Side-chain swaps in a nanobody designed against a DinB family protein

The target was a DinB family protein from Actinomycetes.

Target sequence: MTEQFRVDPPTVADERAMLQGYLDFHRGTLLWKLSGLTDEQLVQRAVDPSSMSLIGLVRHMSEVEKYWFHRALAGHDSPPKYWSAEFPDGDFDHVDPAIVAEDLEDFRQIVKTSDALAANYALADTFLRPGQEPPHSLRYLYMHMIQEYARHNGHADLLRQRLDGATGE

Starting nanobody, numbered sequentially along the chain: QVQLQESGGGLVQPGGSLRLSCAASGSISGVLAFGWYRQAPGKQREPVAISFPGLPPTYAEPVKGRFTISRDNAQNKVYLQMNSLKPEDTAVYYCWLKSEGSIPRSWGQGTQVTVSS

Co-folded model of the target and the binder:
């Protein structure tokens, strides 16, 4: 597992920079929780009976990024990467040590694309989720993504502790 | 955790139609995917129809053209319209939802569909 670096969010900045900074902090925290572990550890379902693994959470957040930023906000045809009719939980169920490096690179590229797409919108701009009422704003999307990452980083904390005893945010 | 309850199953003759309904205990407007699976006696649960909002629905090959998945966000319901039913469609039908917070995803308890003369 490659070493990961986290950048703290700004303590004083405009709203856009604060939201981006907190989102980036949580994106970085998820990857940081994988640091120093083997690919075999990254695929372990360490908190029975949950199907969650550390790499599974990364794969899951790739799908959530694609849904919110690529499909909902930007309207791109960005089909699920790991979910399918045959494997609806393929993000968690189909983890494999042999593809961990690919999963991590794909997550980084998905995030990069999310940021590039979001840059075309103001925080107050609204969009309709597919088949969704009411409208959502980009401001809402940032807050929601921060919430989702924070919740899953809490899951990652427990997984990491079970794997090697490490604690901390 | 959203609880799901399927209904609308029953006994129908070959060539008939049924409309399955799945009531969710909470909002379904934020789900990442929804769908229907079925399980015939002695077989594994298999996909029937899946919708990833913003994309065309996907159907299992045996049901393509005969079944239609939909939802009603205001009523928190998912539907499966089943036309031209065949004996091989006999199974317990389950709806499911995939949300950002559901790991694993939510399943319903199922509704029996029996197609026989």
């Amino acid at each position: 597992m490659t070493e990961q670096f986290r950048v703290d969010p700004p303590t004083v900045a405009d709203e856009r920079a604060m939201l981006q900074g907190y989102l980036d902090f949580h994106r970085g925290t998820l990857l940081w929780k994988l640091s120093g572990l083997t690919d075999e550890q990254l695929v372990q379902r360490a908190v029975d009976p949950s199907s969650m693994s550390l790499i599974g959470l990364v794969r899951h957040m790739s799908e959530v990024e694609k849904y919110w930023f690529h499909r909902a906000l930007a309207g791109h045809d960005s089909p699920p990467k790991y979910w399918s009719a045959e494997f609806p939980d393929g993000d968690f169920d189909h983890v494999d040590p042999a593809i961990v490096a690919e999963d991590l690179e794909d997550f980084r590229q998905i995030v990069k694309t999310s940021d590039a797409l979001a840059a075309n919108y103001a925080l107050a701009d609204t969009f309709l989720r597919p088949g969704q009422e009411p409208p959502h704003s980009l401001r809402y999307l940032y807050m929601h993504m921060i919430q989702e990452y924070a919740r899953h980083n809490g899951h990652a904390d427990l997984l990491r502790q079970r794997l090697d005893g490490a604690t901390g945010e | 955790q959203v609880q799901l309850q399927e209904s609308g199953g029953g006994l129908v003759q070959p060539g008939g139609s049924l409309r399955l309904s799945c009531a969710a205990s909470g909002s379904i407007s934020g789900v990442l995917a929804f769908g229907w699976y079925r399980q015939a006696p002695g077989k594994q649960r298999e996909p029937v129809a899946i919708s990833f909002p913003g994309l065309p629905p996907t159907y299992a090959e045996p049901v393509k053209g005969r079944f239609t998945i939909s939802r009603d966000n205001a009523q928190n319901k998912v539907y499966l319209q089943m036309n031209s039913l065949k004996p091989e469609d006999t199974a317990v039908y389950y709806c499911w939802l995939k949300s950002e917070g559901s790991i694993p995803r939510s399943w319903g308890q199922g509704t029996q569909v029996t197609v026989s003369s």

All structures and effects on binding described here were computed, and none was measured.

The first step, K98T, was likely a setback. In CDR3 of the starting nanobody, K98 lay against target W83 and formed salt bridges with target D89 and D91. With threonine there, no reliable placement of the binder emerged, so the new contacts could not be read. A short, neutral side chain lacks both the reach and the charge of lysine, and probably could not serve this acidic patch. The starting design remained the incumbent, the best design so far and the basis for the next swap.

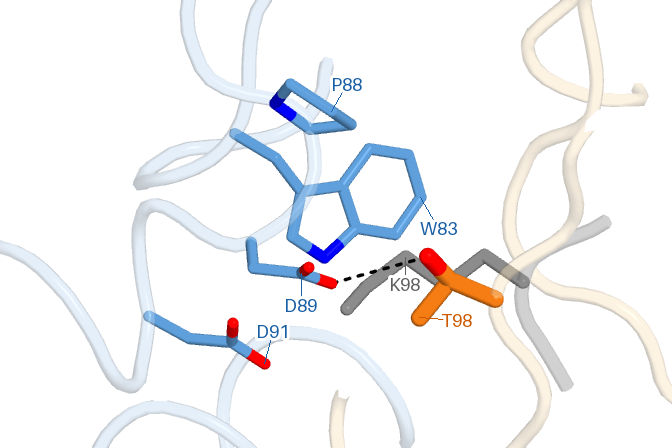
K98T beside target W83, P88, D89 and D91, with the old side chain in gray, the new one in orange and target residues in blue. The close-ups each come from a single predicted structure, whose polar contacts are dashed; only those that persist from model to model count as bonds in the text.

Predicted affinity for the target after G101S was essentially unchanged. The CDR3 glycine had only grazed target E148 and R151, and serine grazed R151 alone. The added hydroxyl found no partner, and the swap was not kept.

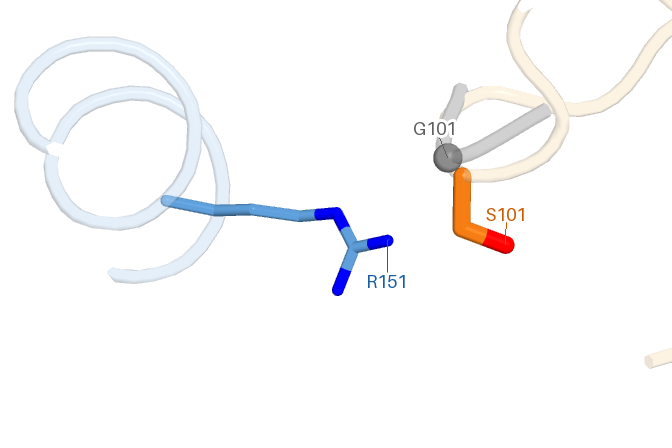
G101S near target R151.

Given R105S, modelled binding rose sharply. R105, also in CDR3, had rested against target D89 and formed a salt bridge with it. Serine instead hydrogen-bonded to D89 through both its hydroxyl and its backbone. Around it, binder A33 and W96 came into contact with target W83, and binder K98 gained a hydrogen bond to the backbone of target P88. Some contacts lapsed: binder L32 with target W83, binder F52 with target S84, and binder E100 with target W68. The small polar residue plausibly let the nanobody settle better against this target loop, which would explain how giving up a salt bridge could pay. The R105S variant became the incumbent.

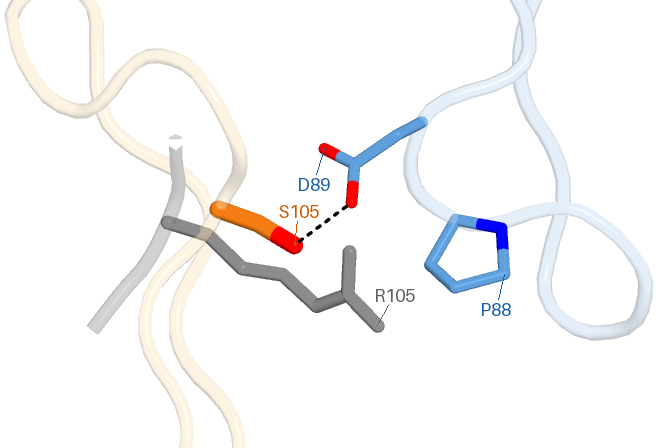
R105S beside target P88 and D89.

For the S105L variant, the computed affinity declined steeply. Leucine kept the backbone hydrogen bond to target D89 and leaned on both P88 and D89, but had no hydroxyl to offer the carboxylate. Binder A33 and W96 lost target W83, and binder E100 lost its backbone hydrogen bond to target H152. New contacts from binder L32 to target W83, and from binder Y37 and P47 to target E86, evidently did not compensate. Taken with the arginine result, this suggested that position 105 needed to be both small and polar. Serine stayed.

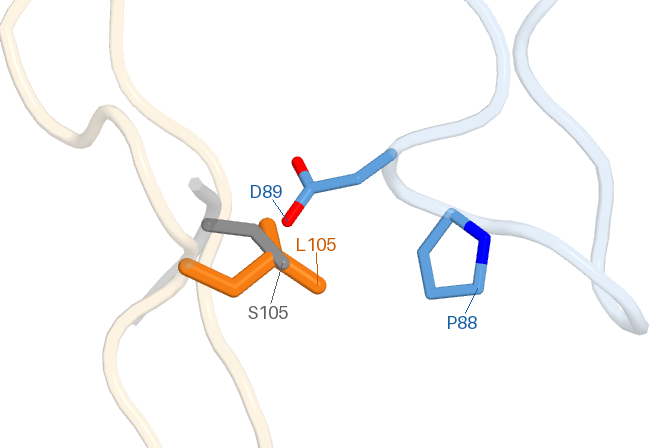
S105L beside target P88 and D89.

Following G101S, now made on the R105S background, the modelled complex was about equally stable. Glycine and serine each did no more than brush target R151, and the incumbent stood.

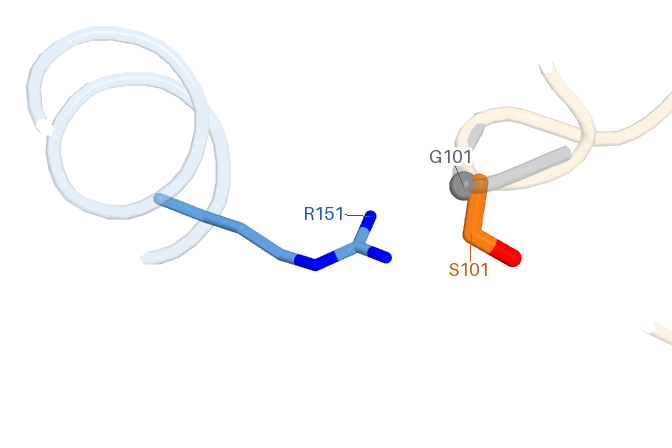
G101S near target R151, in the design carrying R105S.

S29A, in CDR1, was likely a wash. Serine had made marginal contact with target R129, and alanine made marginal contact with R129 and Q132. Elsewhere, binder L32 regained target W83, binder E100 regained target W68, and the backbone of binder G101 hydrogen-bonded to target R151. These additions brought no clear predicted benefit, and the swap was set aside.

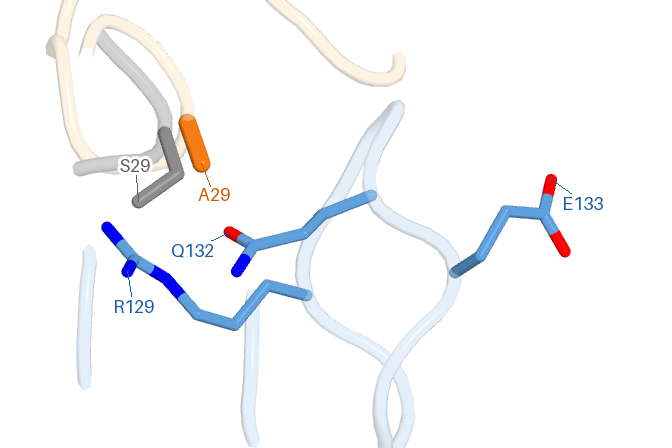
S29A near target R129, Q132 and E133.

Affinity after G54S was also predicted to be about the same. In CDR2, glycine had skimmed target P130 and G131, whereas serine sat more fully against target R71 and P130. There was apparently room for a small side chain but little to gain from one, and glycine was retained.

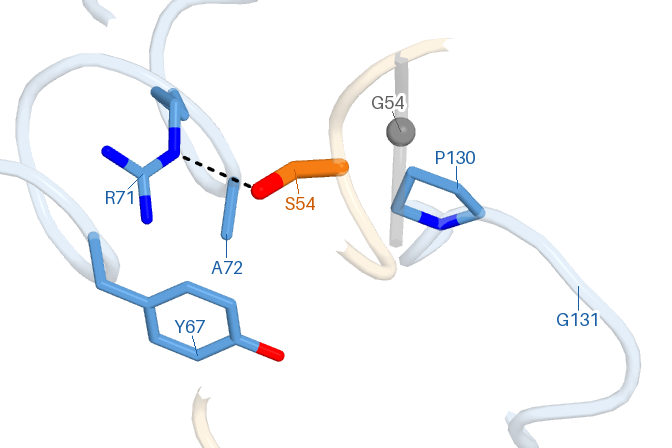
G54S among target Y67, R71, P130 and G131.

With V31I, computed binding to the target rose. Both valine and the slightly larger isoleucine lay at the fringe of target Y67 and R129, so the contacts did not explain the gain. The extra carbon may have helped to support the shape of CDR1, though that was conjecture. V31I joined R105S in the incumbent.

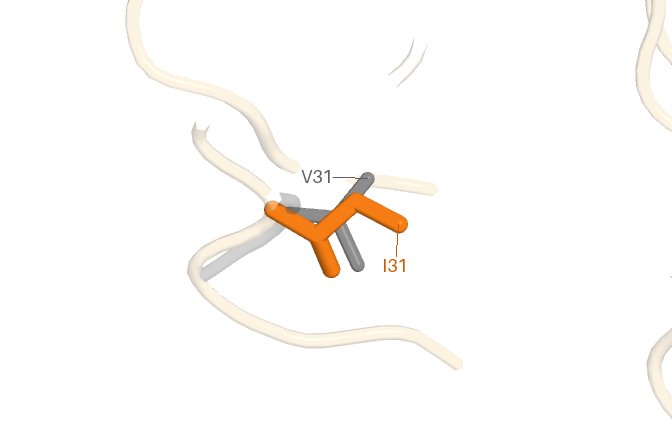
V31I, with no target residue close enough to be drawn.

For the S29A variant of this new incumbent, predicted affinity held steady. Here serine had no consistent contact with the target, while the alanine variant formed a backbone hydrogen bond to target R129. Such a bond does not use the side chain, and on both backgrounds the serine hydroxyl seemed to matter little. The swap was not adopted.

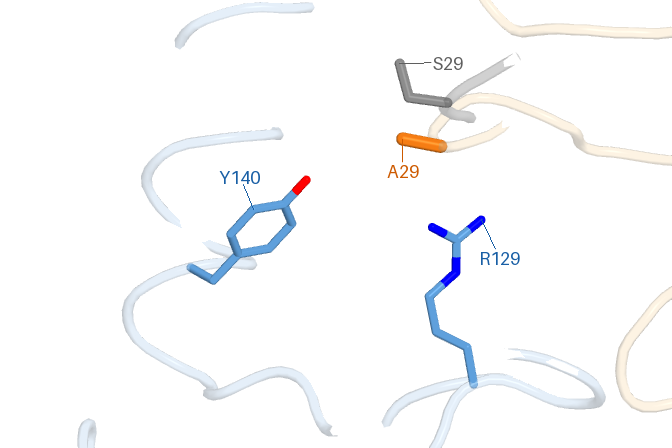
S29A near target R129 and Y140.

Following P53W, the complex was predicted to be less stable. The CDR2 proline had nestled against target P130 and made a backbone hydrogen bond to target R71. Tryptophan preserved that bond but traded P130 for target Y67, R129 and Q132, while binder L55 lost touch with target D77. A compact, rigid residue probably suited this turn better than a large ring, despite the ring's wider reach. Proline stayed.

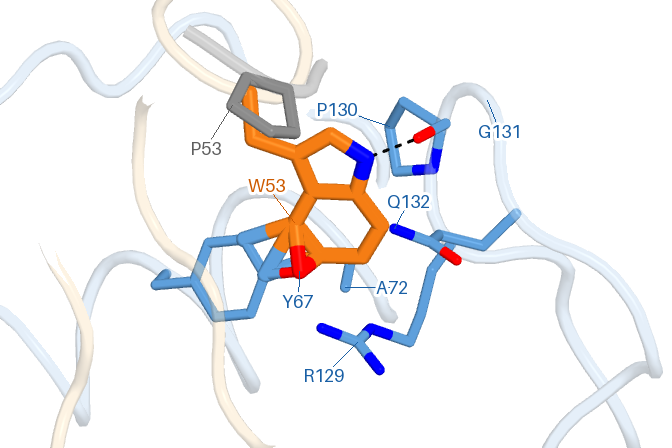
P53W among target Y67, R129, P130 and Q132.

P104G, in CDR3, was likely a setback. Proline had only brushed target S51 and D89, and glycine was just as distant from target D89 and F92. Binder E100 picked up target W68, but framework residue W107 of the binder lost target P88. Because proline restricts the backbone and glycine frees it, the cost may have come from loosening the loop next to S105. The incumbent was unchanged.

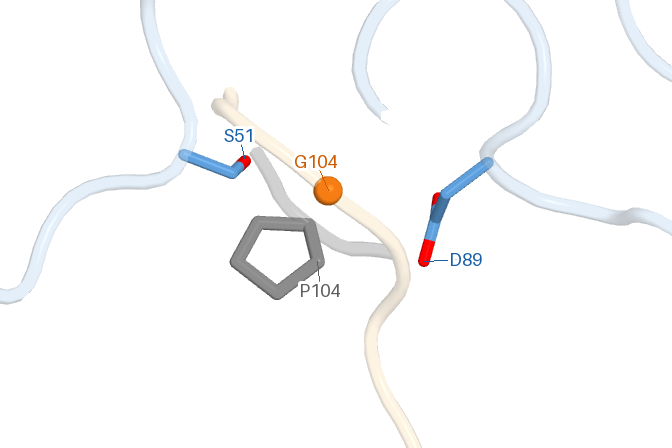
P104G near target S51 and D89.

Modelled affinity for the target after F52T improved. Phenylalanine in CDR2 had lain against target P80 and W83, and threonine touched the same residues, so the contacts gave no clear reason. The aromatic ring was evidently dispensable, and a compact, branched side chain may have fitted more easily between those target rings. F52T was carried forward with V31I and R105S.

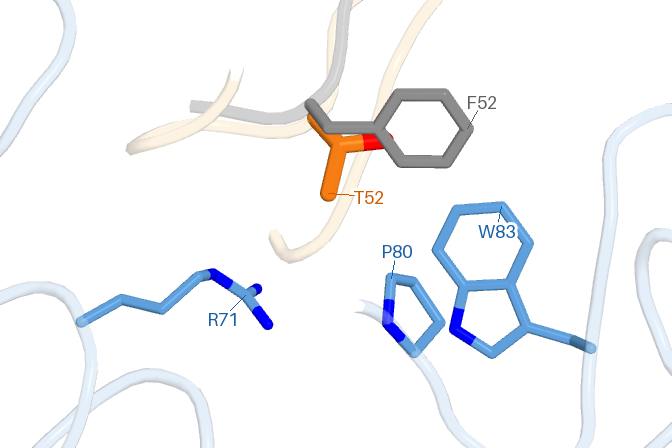
F52T beside target R71, P80 and W83.

Given P104Y, predicted binding dropped sharply. Tyrosine made firmer contact with target S51 than proline had, and binder E100 again reached target W68. However, the neighboring binder residue I103 came away from target H60 and F92. Since both a smaller and a larger replacement had fared worse, proline probably served to hold CDR3 in shape, with the bulk of tyrosine perhaps adding to the disturbance. Proline was kept.

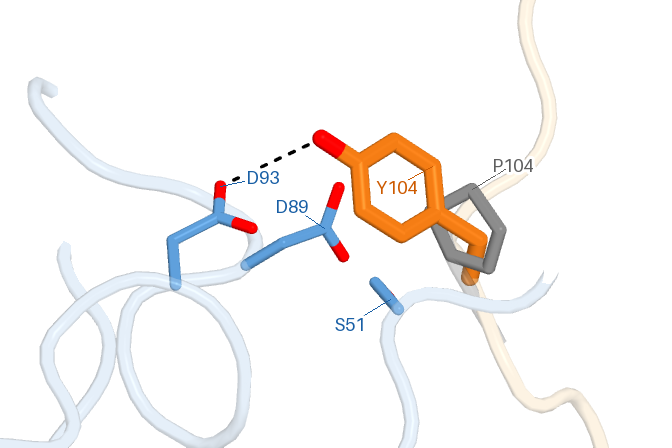
P104Y near target S51, D89 and D93.

For the L32Y variant, the computed affinity declined markedly. Leucine in CDR1 had rested on target Y67, and tyrosine kept that contact while extending to target V64. Binder E100, however, lost its own contact with V64 and its backbone hydrogen bond to target H60, and binder T52 lost target W83. The longer ring seemed to intrude where CDR3 met the target, unseating E100. The swap was discarded.

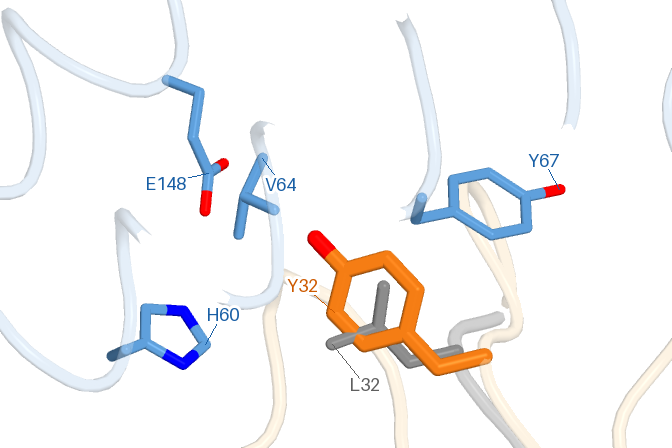
L32Y among target H60, V64, Y67 and E148.

Following G101D, the predicted complex was about as stable as the incumbent's. Where glycine had scarcely reached target R151, aspartate lay against it and formed a salt bridge. It also brought a negative charge close to target E148, and the attraction and repulsion may have cancelled. Like serine before it, aspartate was tolerated but not adopted.

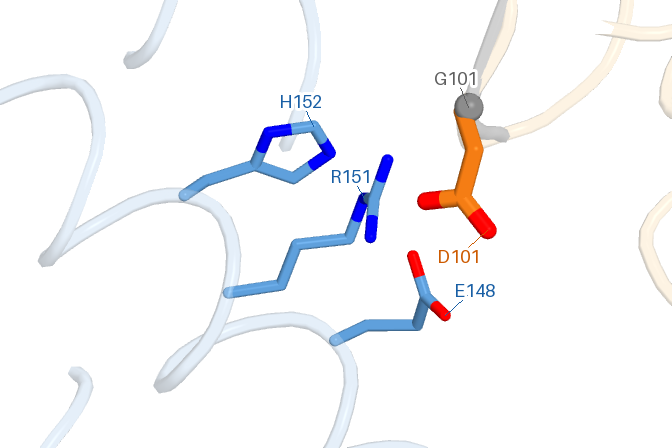
G101D beside target E148, R151 and H152.

The best design overall was therefore V31I/F52T/R105S. It was predicted to bind far better than the starting nanobody, and its interface was modelled with confidence.

Final sequence: QVQLQESGGGLVQPGGSLRLSCAASGSISGILAFGWYRQAPGKQREPVAISTPGLPPTYAEPVKGRFTISRDNAQNKVYLQMNSLKPEDTAVYYCWLKSEGSIPSSWGQGTQVTVSS

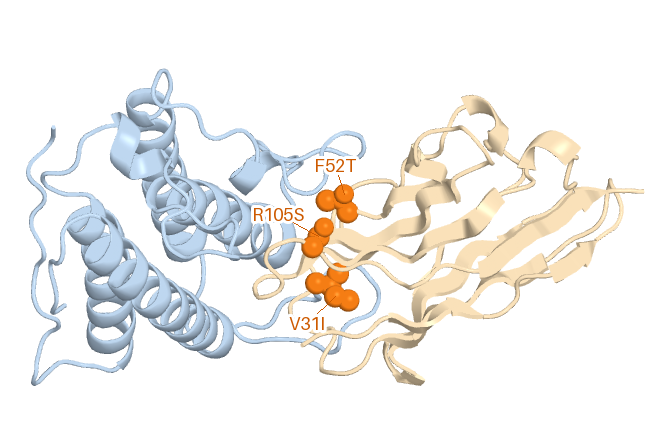
The final complex, with the target in pale blue, the nanobody in pale orange and the side chains that differ from the start as orange spheres.

Against this target, the predictions favored a binder that met the acidic loop with a long, positive side chain at 98, pairing with target D89 and D91, and a small hydrogen-bonding one at 105, facing D89. Nonpolar contacts surrounded them: binder A33, T52 and W96 on target W83, binder W96 and W107 on target P88, and binder Y37, P47 and I50 on target A85. In CDR3, E100 hydrogen-bonded to target H60, W68, H144 and H152, and I103 lay against target M52, H60 and F92. Neither was swapped, but each of the large predicted losses came with lost contacts at one or the other.

Elsewhere in the binder, the models preferred isoleucine at 31, leucine at 32 against target Y67, threonine at 52, and proline at 53 and 104. Positions 29, 54 and 101 accepted the small residues tried without clear benefit. The changes to avoid were removing the lysine at 98, placing a long or greasy side chain at 105, freeing the backbone at 104, and introducing large aromatic rings at 32, 53 or 104, where new local contacts came at the expense of existing ones nearby.